The surface of the target that this nanobody covers has two parts: the edge of a beta strand, running out into a loop, and the face of a neighbouring helix. It mixes hydrophobic side chains with charged ones and belongs to the transcription factor Pcc1, from an unclassified Candidatus Heimdallarchaeota archaeon.

Here is the target: MISHESSFKMVIECKNSEIAQIISKSLEPENKQVDKNTTISMQVEDHKLIVQLESSSSVSTIRNTIDDIISTISTVESVYKSVKS

And here is the starting nanobody: QVQLQESGGGLVQAGGSLRLSCAASEHLNSLYTLGWFRQAPGKEREFVAAILTVFGSTYYADSVKGRFTISRDNAKRTQYLQMSSLKPEDTAVYYCAAEEVISLDPDRPDYAYWGQGTQVTVSS

We number sequentially along each chain, without an antibody numbering scheme. Every structure and binding verdict here is computed, and none is measured.

At the start, the binder's CDR3 lies along target residues Met10 to Lys15, with binder Ile102 and Leu104 making backbone hydrogen bonds to the strand. CDR2 covers the helix from target Ile70 to Lys81. At each step, we mutate the running best, initially this design, and compare. Mutations always refer to the binder.

## Step 1: I102F

In silico, the I102F variant's affinity falls far below the starting design's. Binder Ile102 rests against target Met10 and Ile12 while its backbone pairs with Val11 and Glu13. With phenylalanine, no reliable complex emerges. Perhaps the ring is too bulky to let the two backbones meet. We keep isoleucine.

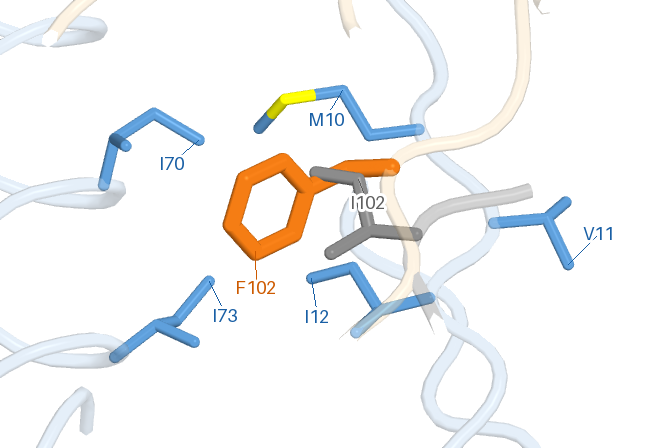
I102F near target Met10, Val11 and Ile12, with the old side chain gray, the new one orange and target residues blue. Only one of the repeated predictions is pictured each time, with dashes for its possible hydrogen bonds; the description keeps to bonds found in a majority of the models.

## Step 2: V54W+F55M+E99K

Looking at V54W+F55M+E99K, the predicted verdict is strongly favorable. In CDR2, Val54 touches target Ile70; tryptophan also reaches Ile66 and hydrogen-bonds to Asp67. Met55 keeps only Ile70 of the phenylalanine's partners, giving up Ile73 and Ser74. In CDR3, Glu99 has no stable partner, whereas lysine forms a salt bridge with target Glu13.

Elsewhere, CDR3 packs more extensively, while CDR2 loses contacts with target Glu77 and Lys81. Placing a positive charge beside Glu13 makes chemical sense, but we cannot divide the credit. All three mutations enter the running best.

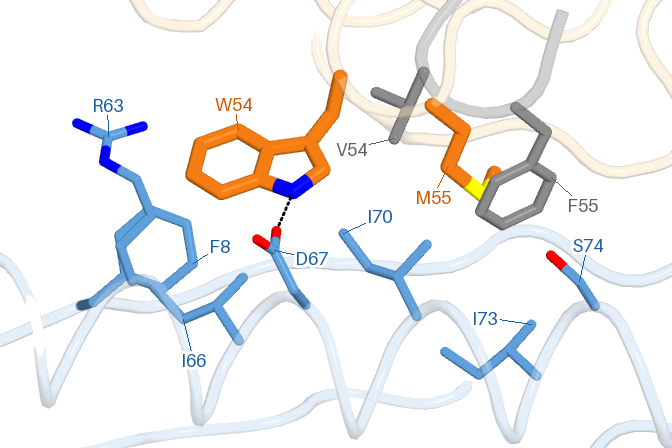
V54W and F55M beside target Ile66, Asp67, Ile70, Ile73 and Ser74.

## Step 3: I102P

Under the I102P variant, interaction with the target is predicted to be heavily disfavoured. Isoleucine's backbone pairs with target Val11 and Glu13, and proline has no amide hydrogen to donate. That may be why the binder finds no convincing placement. Ile102 stays.

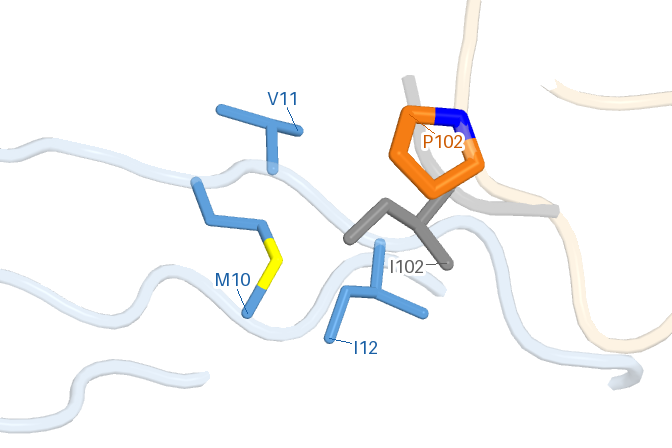
I102P alongside target Met10, Val11 and Ile12.

## Step 4: W54D+Y59E+R108L

With W54D+Y59E+R108L, the binder is expected to bind much less tightly. In the running best, Trp54 contacts target Ile66, Asp67 and Ile70, Tyr59 grazes Glu77 and Lys81, and Arg108 forms a salt bridge with Glu13 and leans on His47. The variant has no dependable pose. Adding acids near Asp67 and Glu77 while removing a base near Glu13 plausibly creates repulsion. We drop all three.

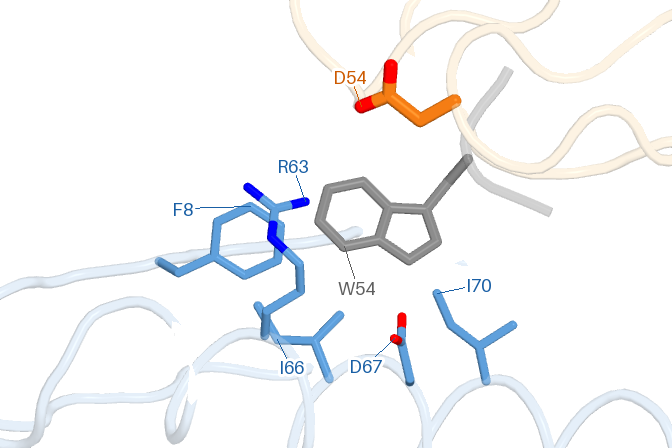
W54D, laid onto the earlier design's pose, near target Ile66, Asp67 and Ile70.

## Step 5: V101L

Taken on its own, V101L appears to favor binding in the model. Both valine and leucine lie against target Val11 and Glu13, so the longer side chain may simply fit that spot better. Binder Met55 also picks up target Ile73, and Arg108 hydrogen-bonds to the backbone of target Lys15. Leu101 joins the running best.

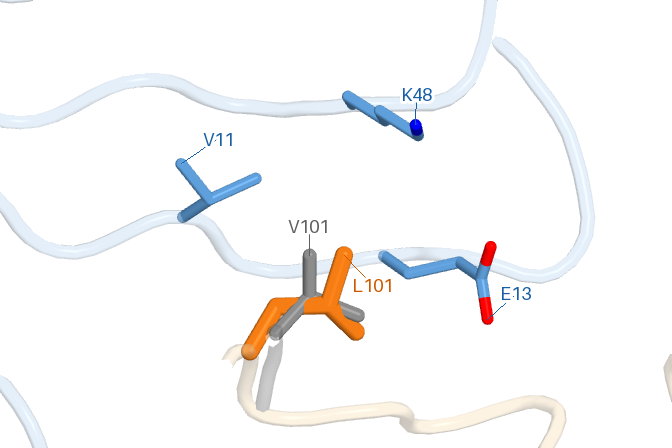
V101L with target Val11, Glu13 and Lys48.

## Step 6: S103T+L104H+R108K

S103T+L104H+R108K against the running best: far weaker, by prediction. Binder Ser103 hydrogen-bonds to target Glu13, Leu104 nestles against Ile12, Cys14 and Glu77, and Arg108 touches Glu13, His47 and the Lys15 backbone. The variant cannot be placed with confidence. A polar histidine may suit the leucine's site poorly, but any of the three could be responsible, and none is kept.

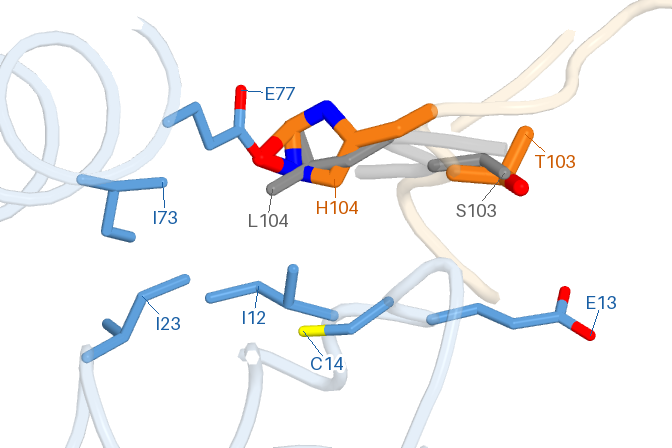
S103T and L104H among target Ile12, Glu13, Cys14 and Glu77.

## Step 7: S103Q

In silico, the S103Q variant's affinity drops steeply. Serine sits against target Glu13 and hydrogen-bonds to it. Glutamine can also donate hydrogen bonds, yet it yields no trustworthy complex. This position, between the two binder residues that pair with the strand, may need a very small side chain. We retain serine.

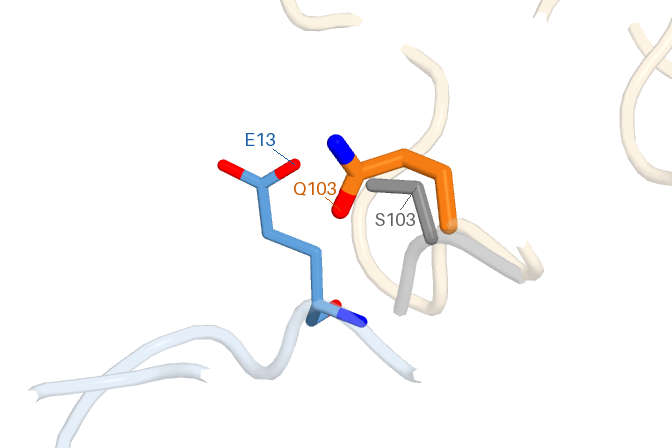
S103Q next to target Glu13.

## Step 8: W54L

Looking at W54L, the computed verdict is neutral. Leucine keeps target Ile70 but gives up the tryptophan's contact with Ile66 and its hydrogen bond to Asp67. Meanwhile, binder Leu31 meets target Phe8. Either the tryptophan's extra contacts add little or the new one compensates. The running best keeps Trp54.

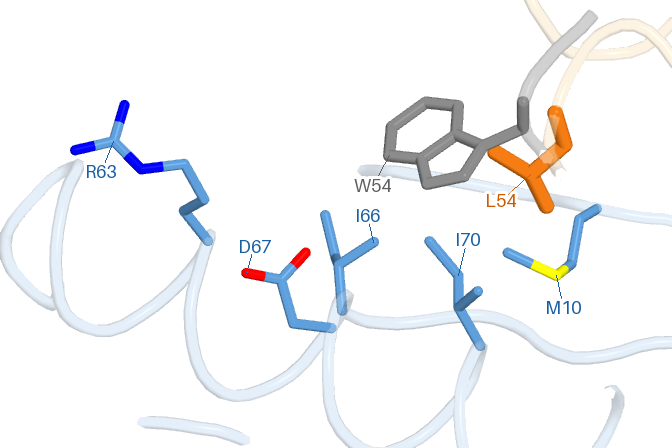
W54L near target Ile66, Asp67 and Ile70.

## Step 9: Y59L+I102H+D105L

Under Y59L+I102H+D105L, the modelled interaction is strongly disfavoured. Leu59 cannot make the tyrosine's hydrogen bond to target Glu77. His102 preserves the backbone pairing and the Ile12 contact, but trades Met10 for Ile70. Leu105 touches target Cys14 as well as the aspartate's partner, Lys15, but offers that lysine no opposite charge.

The binder shifts, and Met55 and Arg108 lose contacts too. So backbone pairing alone does not seem sufficient. We discard this variant.

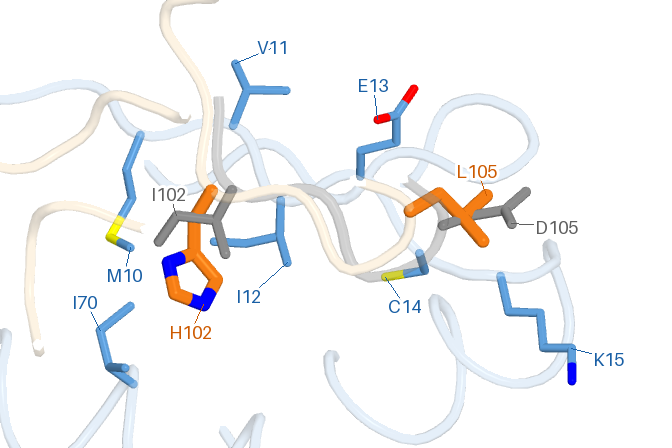
I102H and D105L along target Met10 to Lys15, with Ile70 also drawn.

## Step 10: L28I+W54L+M55L

With L28I+W54L+M55L, the binder is expected to bind more tightly. Position 28, in CDR1, has no lasting target contact before or after. Leu54 again touches only target Ile70. At position 55, methionine contacts Ile70 and Ile73, whereas leucine spans Ile70, Ser74 and Glu77.

Since W54L alone is neutral, a better fit of Leu55 along the helix is a reasonable guess, though no variant isolates it. We carry all three forward.

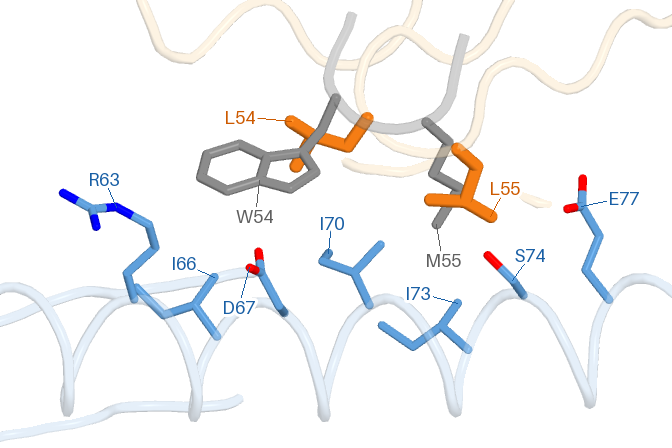
W54L and M55L beside target Ile70, Ile73, Ser74 and Glu77.

## Step 11: D110E

Taken on its own, D110E appears to disfavor binding sharply in the model. Binder Asp110 already lies close to the like charge of target Glu13. With glutamate, we get no credible pose. The longer side chain may bring the negative charges closer still, so we keep aspartate.

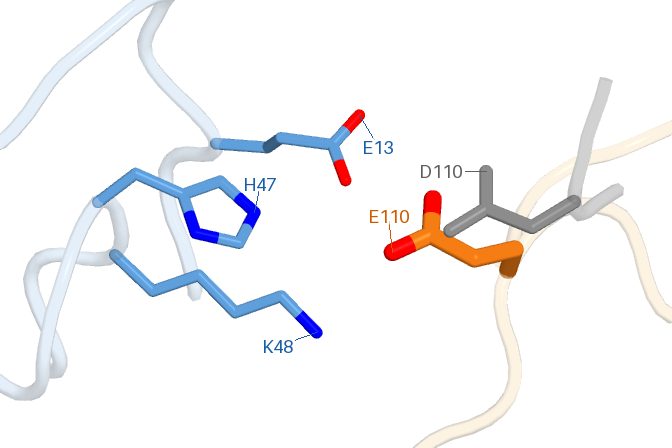
D110E, laid onto the earlier design's pose, near target Glu13, His47 and Lys48.

## Step 12: L104K

L104K compared with the running best: predicted to be much weaker. Leucine lies against target Ile12 and Glu77, with its backbone bonded to Glu13. Lysine might seem a good partner for Glu77, but no well-defined complex forms. Tucking a charge in beside Ile12 is probably costly. Leucine remains.

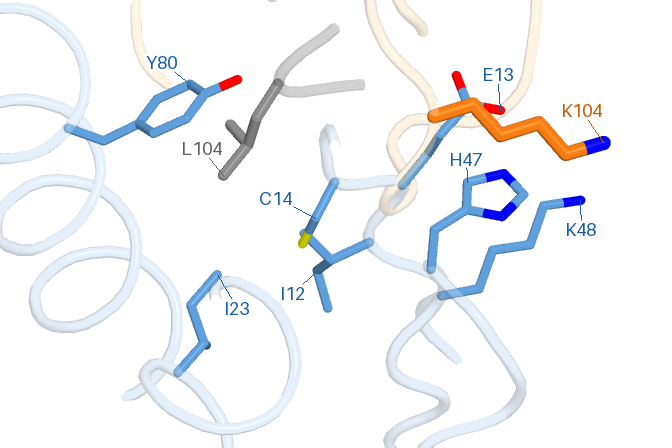
L104K, laid onto the earlier design's pose, among target Ile12, Glu13, Cys14 and Tyr80.

## Step 13: L101V+L104Y+D105E

In silico, L101V+L104Y+D105E loses a great deal of affinity. Val101 keeps target Val11 and Glu13 and adds Ile12. Tyr104 keeps the leucine's partners, reaches Ile73 and hydrogen-bonds to Ser74. Glu105 touches Lys15, just as aspartate does.

However, binder Ser57, Thr58 and Tyr59 all lose their hydrogen bonds to target Glu77 or Lys81. The tyrosine may wedge CDR2 away from the helix, and the valine also undoes an earlier gain. We keep none of these.

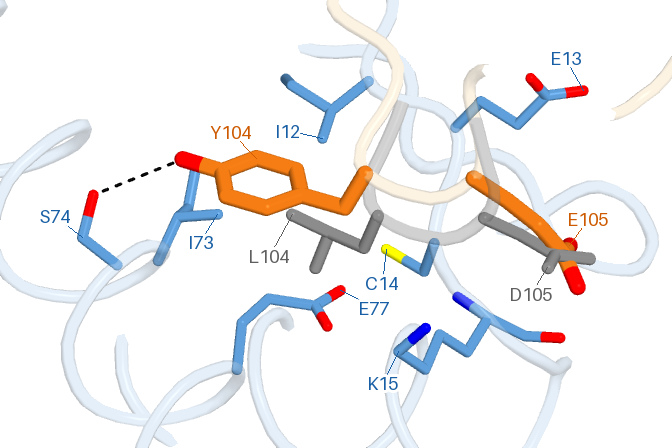
L104Y and D105E with target Ile12, Lys15, Ile73, Ser74 and Glu77.

## Step 14: S57R

Looking at S57R, the predicted verdict is unfavorable. Serine's hydrogen bond to target Glu77 becomes a salt bridge, but binder Thr58 and Tyr59 lose their contacts with target Lys81. Arginine's bulk, or its charge so near that lysine, may cost more than the bridge returns. Ser57 stays.

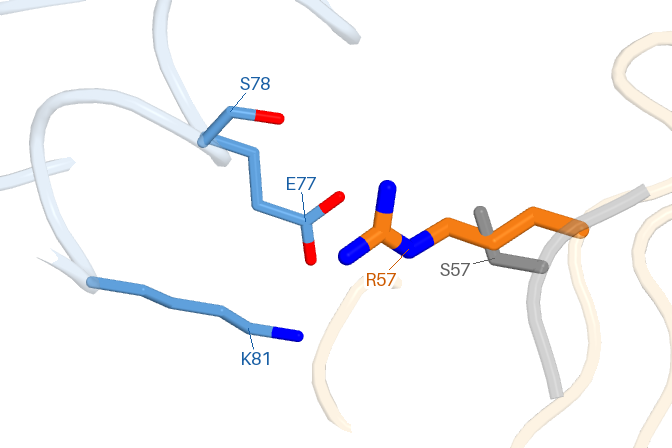
S57R beside target Glu77, Ser78 and Lys81.

## Step 15: L52A+L101F+R108K

Under L52A+L101F+R108K, binding is computed to be greatly disfavoured. Ala52 loses the leucine's faint contact with target Glu77. Phe101 keeps Val11 but exchanges Glu13 for Lys48. Lys108 only brushes His47, losing the arginine's hold on Glu13 and the Lys15 backbone. Binder Thr58 also lets go of target Lys81. The thinner contact around Glu13 may matter, though we cannot single out a mutation. We leave all three behind.

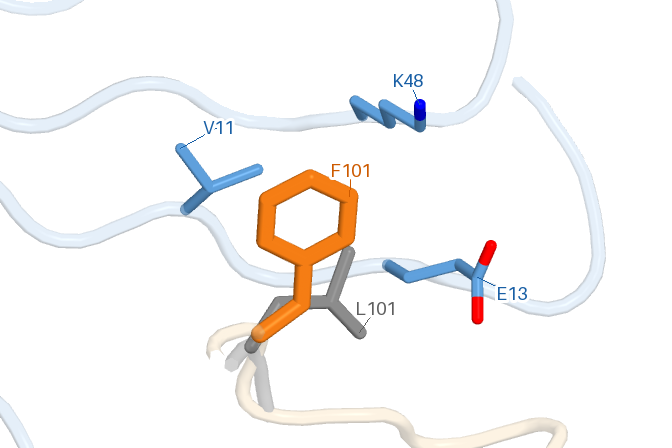
L101F near target Val11, Glu13 and Lys48.

## Step 16: L104I

With L104I, the binder is expected to bind far less tightly. Isoleucine retains the backbone bond to target Glu13 and the Glu77 contact, but touches Cys14 in place of Ile12. Binder Thr58 loses target Lys81, and Arg108 loses His47. Because these side chains are isomers, shape seems to matter here as well as hydrophobicity. We keep leucine.

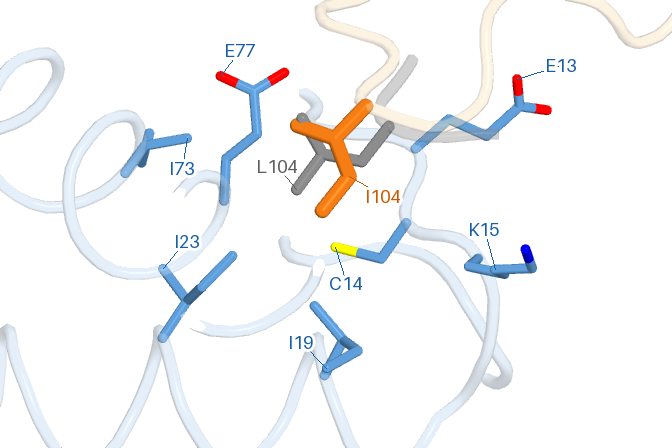
L104I among target Glu13, Cys14, Ile73 and Glu77.

## What the target wants

The best design overall is the one from step 10, carrying L28I+V54L+F55L+E99K+V101L. Its modelled interface is confident, and it is predicted to bind far better than the start.

Its sequence is: QVQLQESGGGLVQAGGSLRLSCAASEHINSLYTLGWFRQAPGKEREFVAAILTLLGSTYYADSVKGRFTISRDNAKRTQYLQMSSLKPEDTAVYYCAAKELISLDPDRPDYAYWGQGTQVTVSS

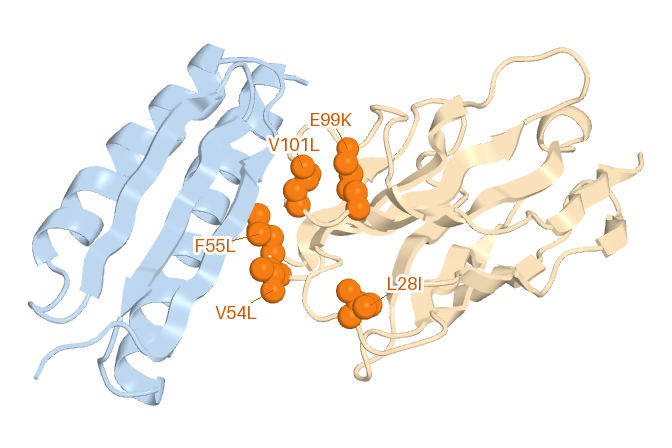
The final complex, with the target pale blue, the binder pale orange and side chains that differ from the start as orange spheres.

The predictions favor a CDR3 whose backbone pairs with target Val11 and Glu13, flanked by closely fitting side chains: leucine at binder position 101, isoleucine at 102, a small serine at 103 and leucine at 104. Around target Glu13, the favored design places the positive Lys99 and Arg108, although neither is tested alone, while binder Asp105 lies by target Lys15.

On the helix, the predictions favor hydrophobic residues at binder positions 54 and 55 over target Ile70. Leucine or tryptophan serves at 54, and the best design has leucine at both. Binder Ser57 and Tyr59 supply hydrogen bonds to target Glu77, and the Thr58 backbone holds Lys81.

The predictions argue against phenylalanine or proline at binder position 102, enlarging Ser103, replacing Leu104 even with its isomer, and lengthening the acid at 110. They also suggest avoiding added negative charge near the target's acidic residues, and any new contact that comes at the expense of CDR2's grip on the helix.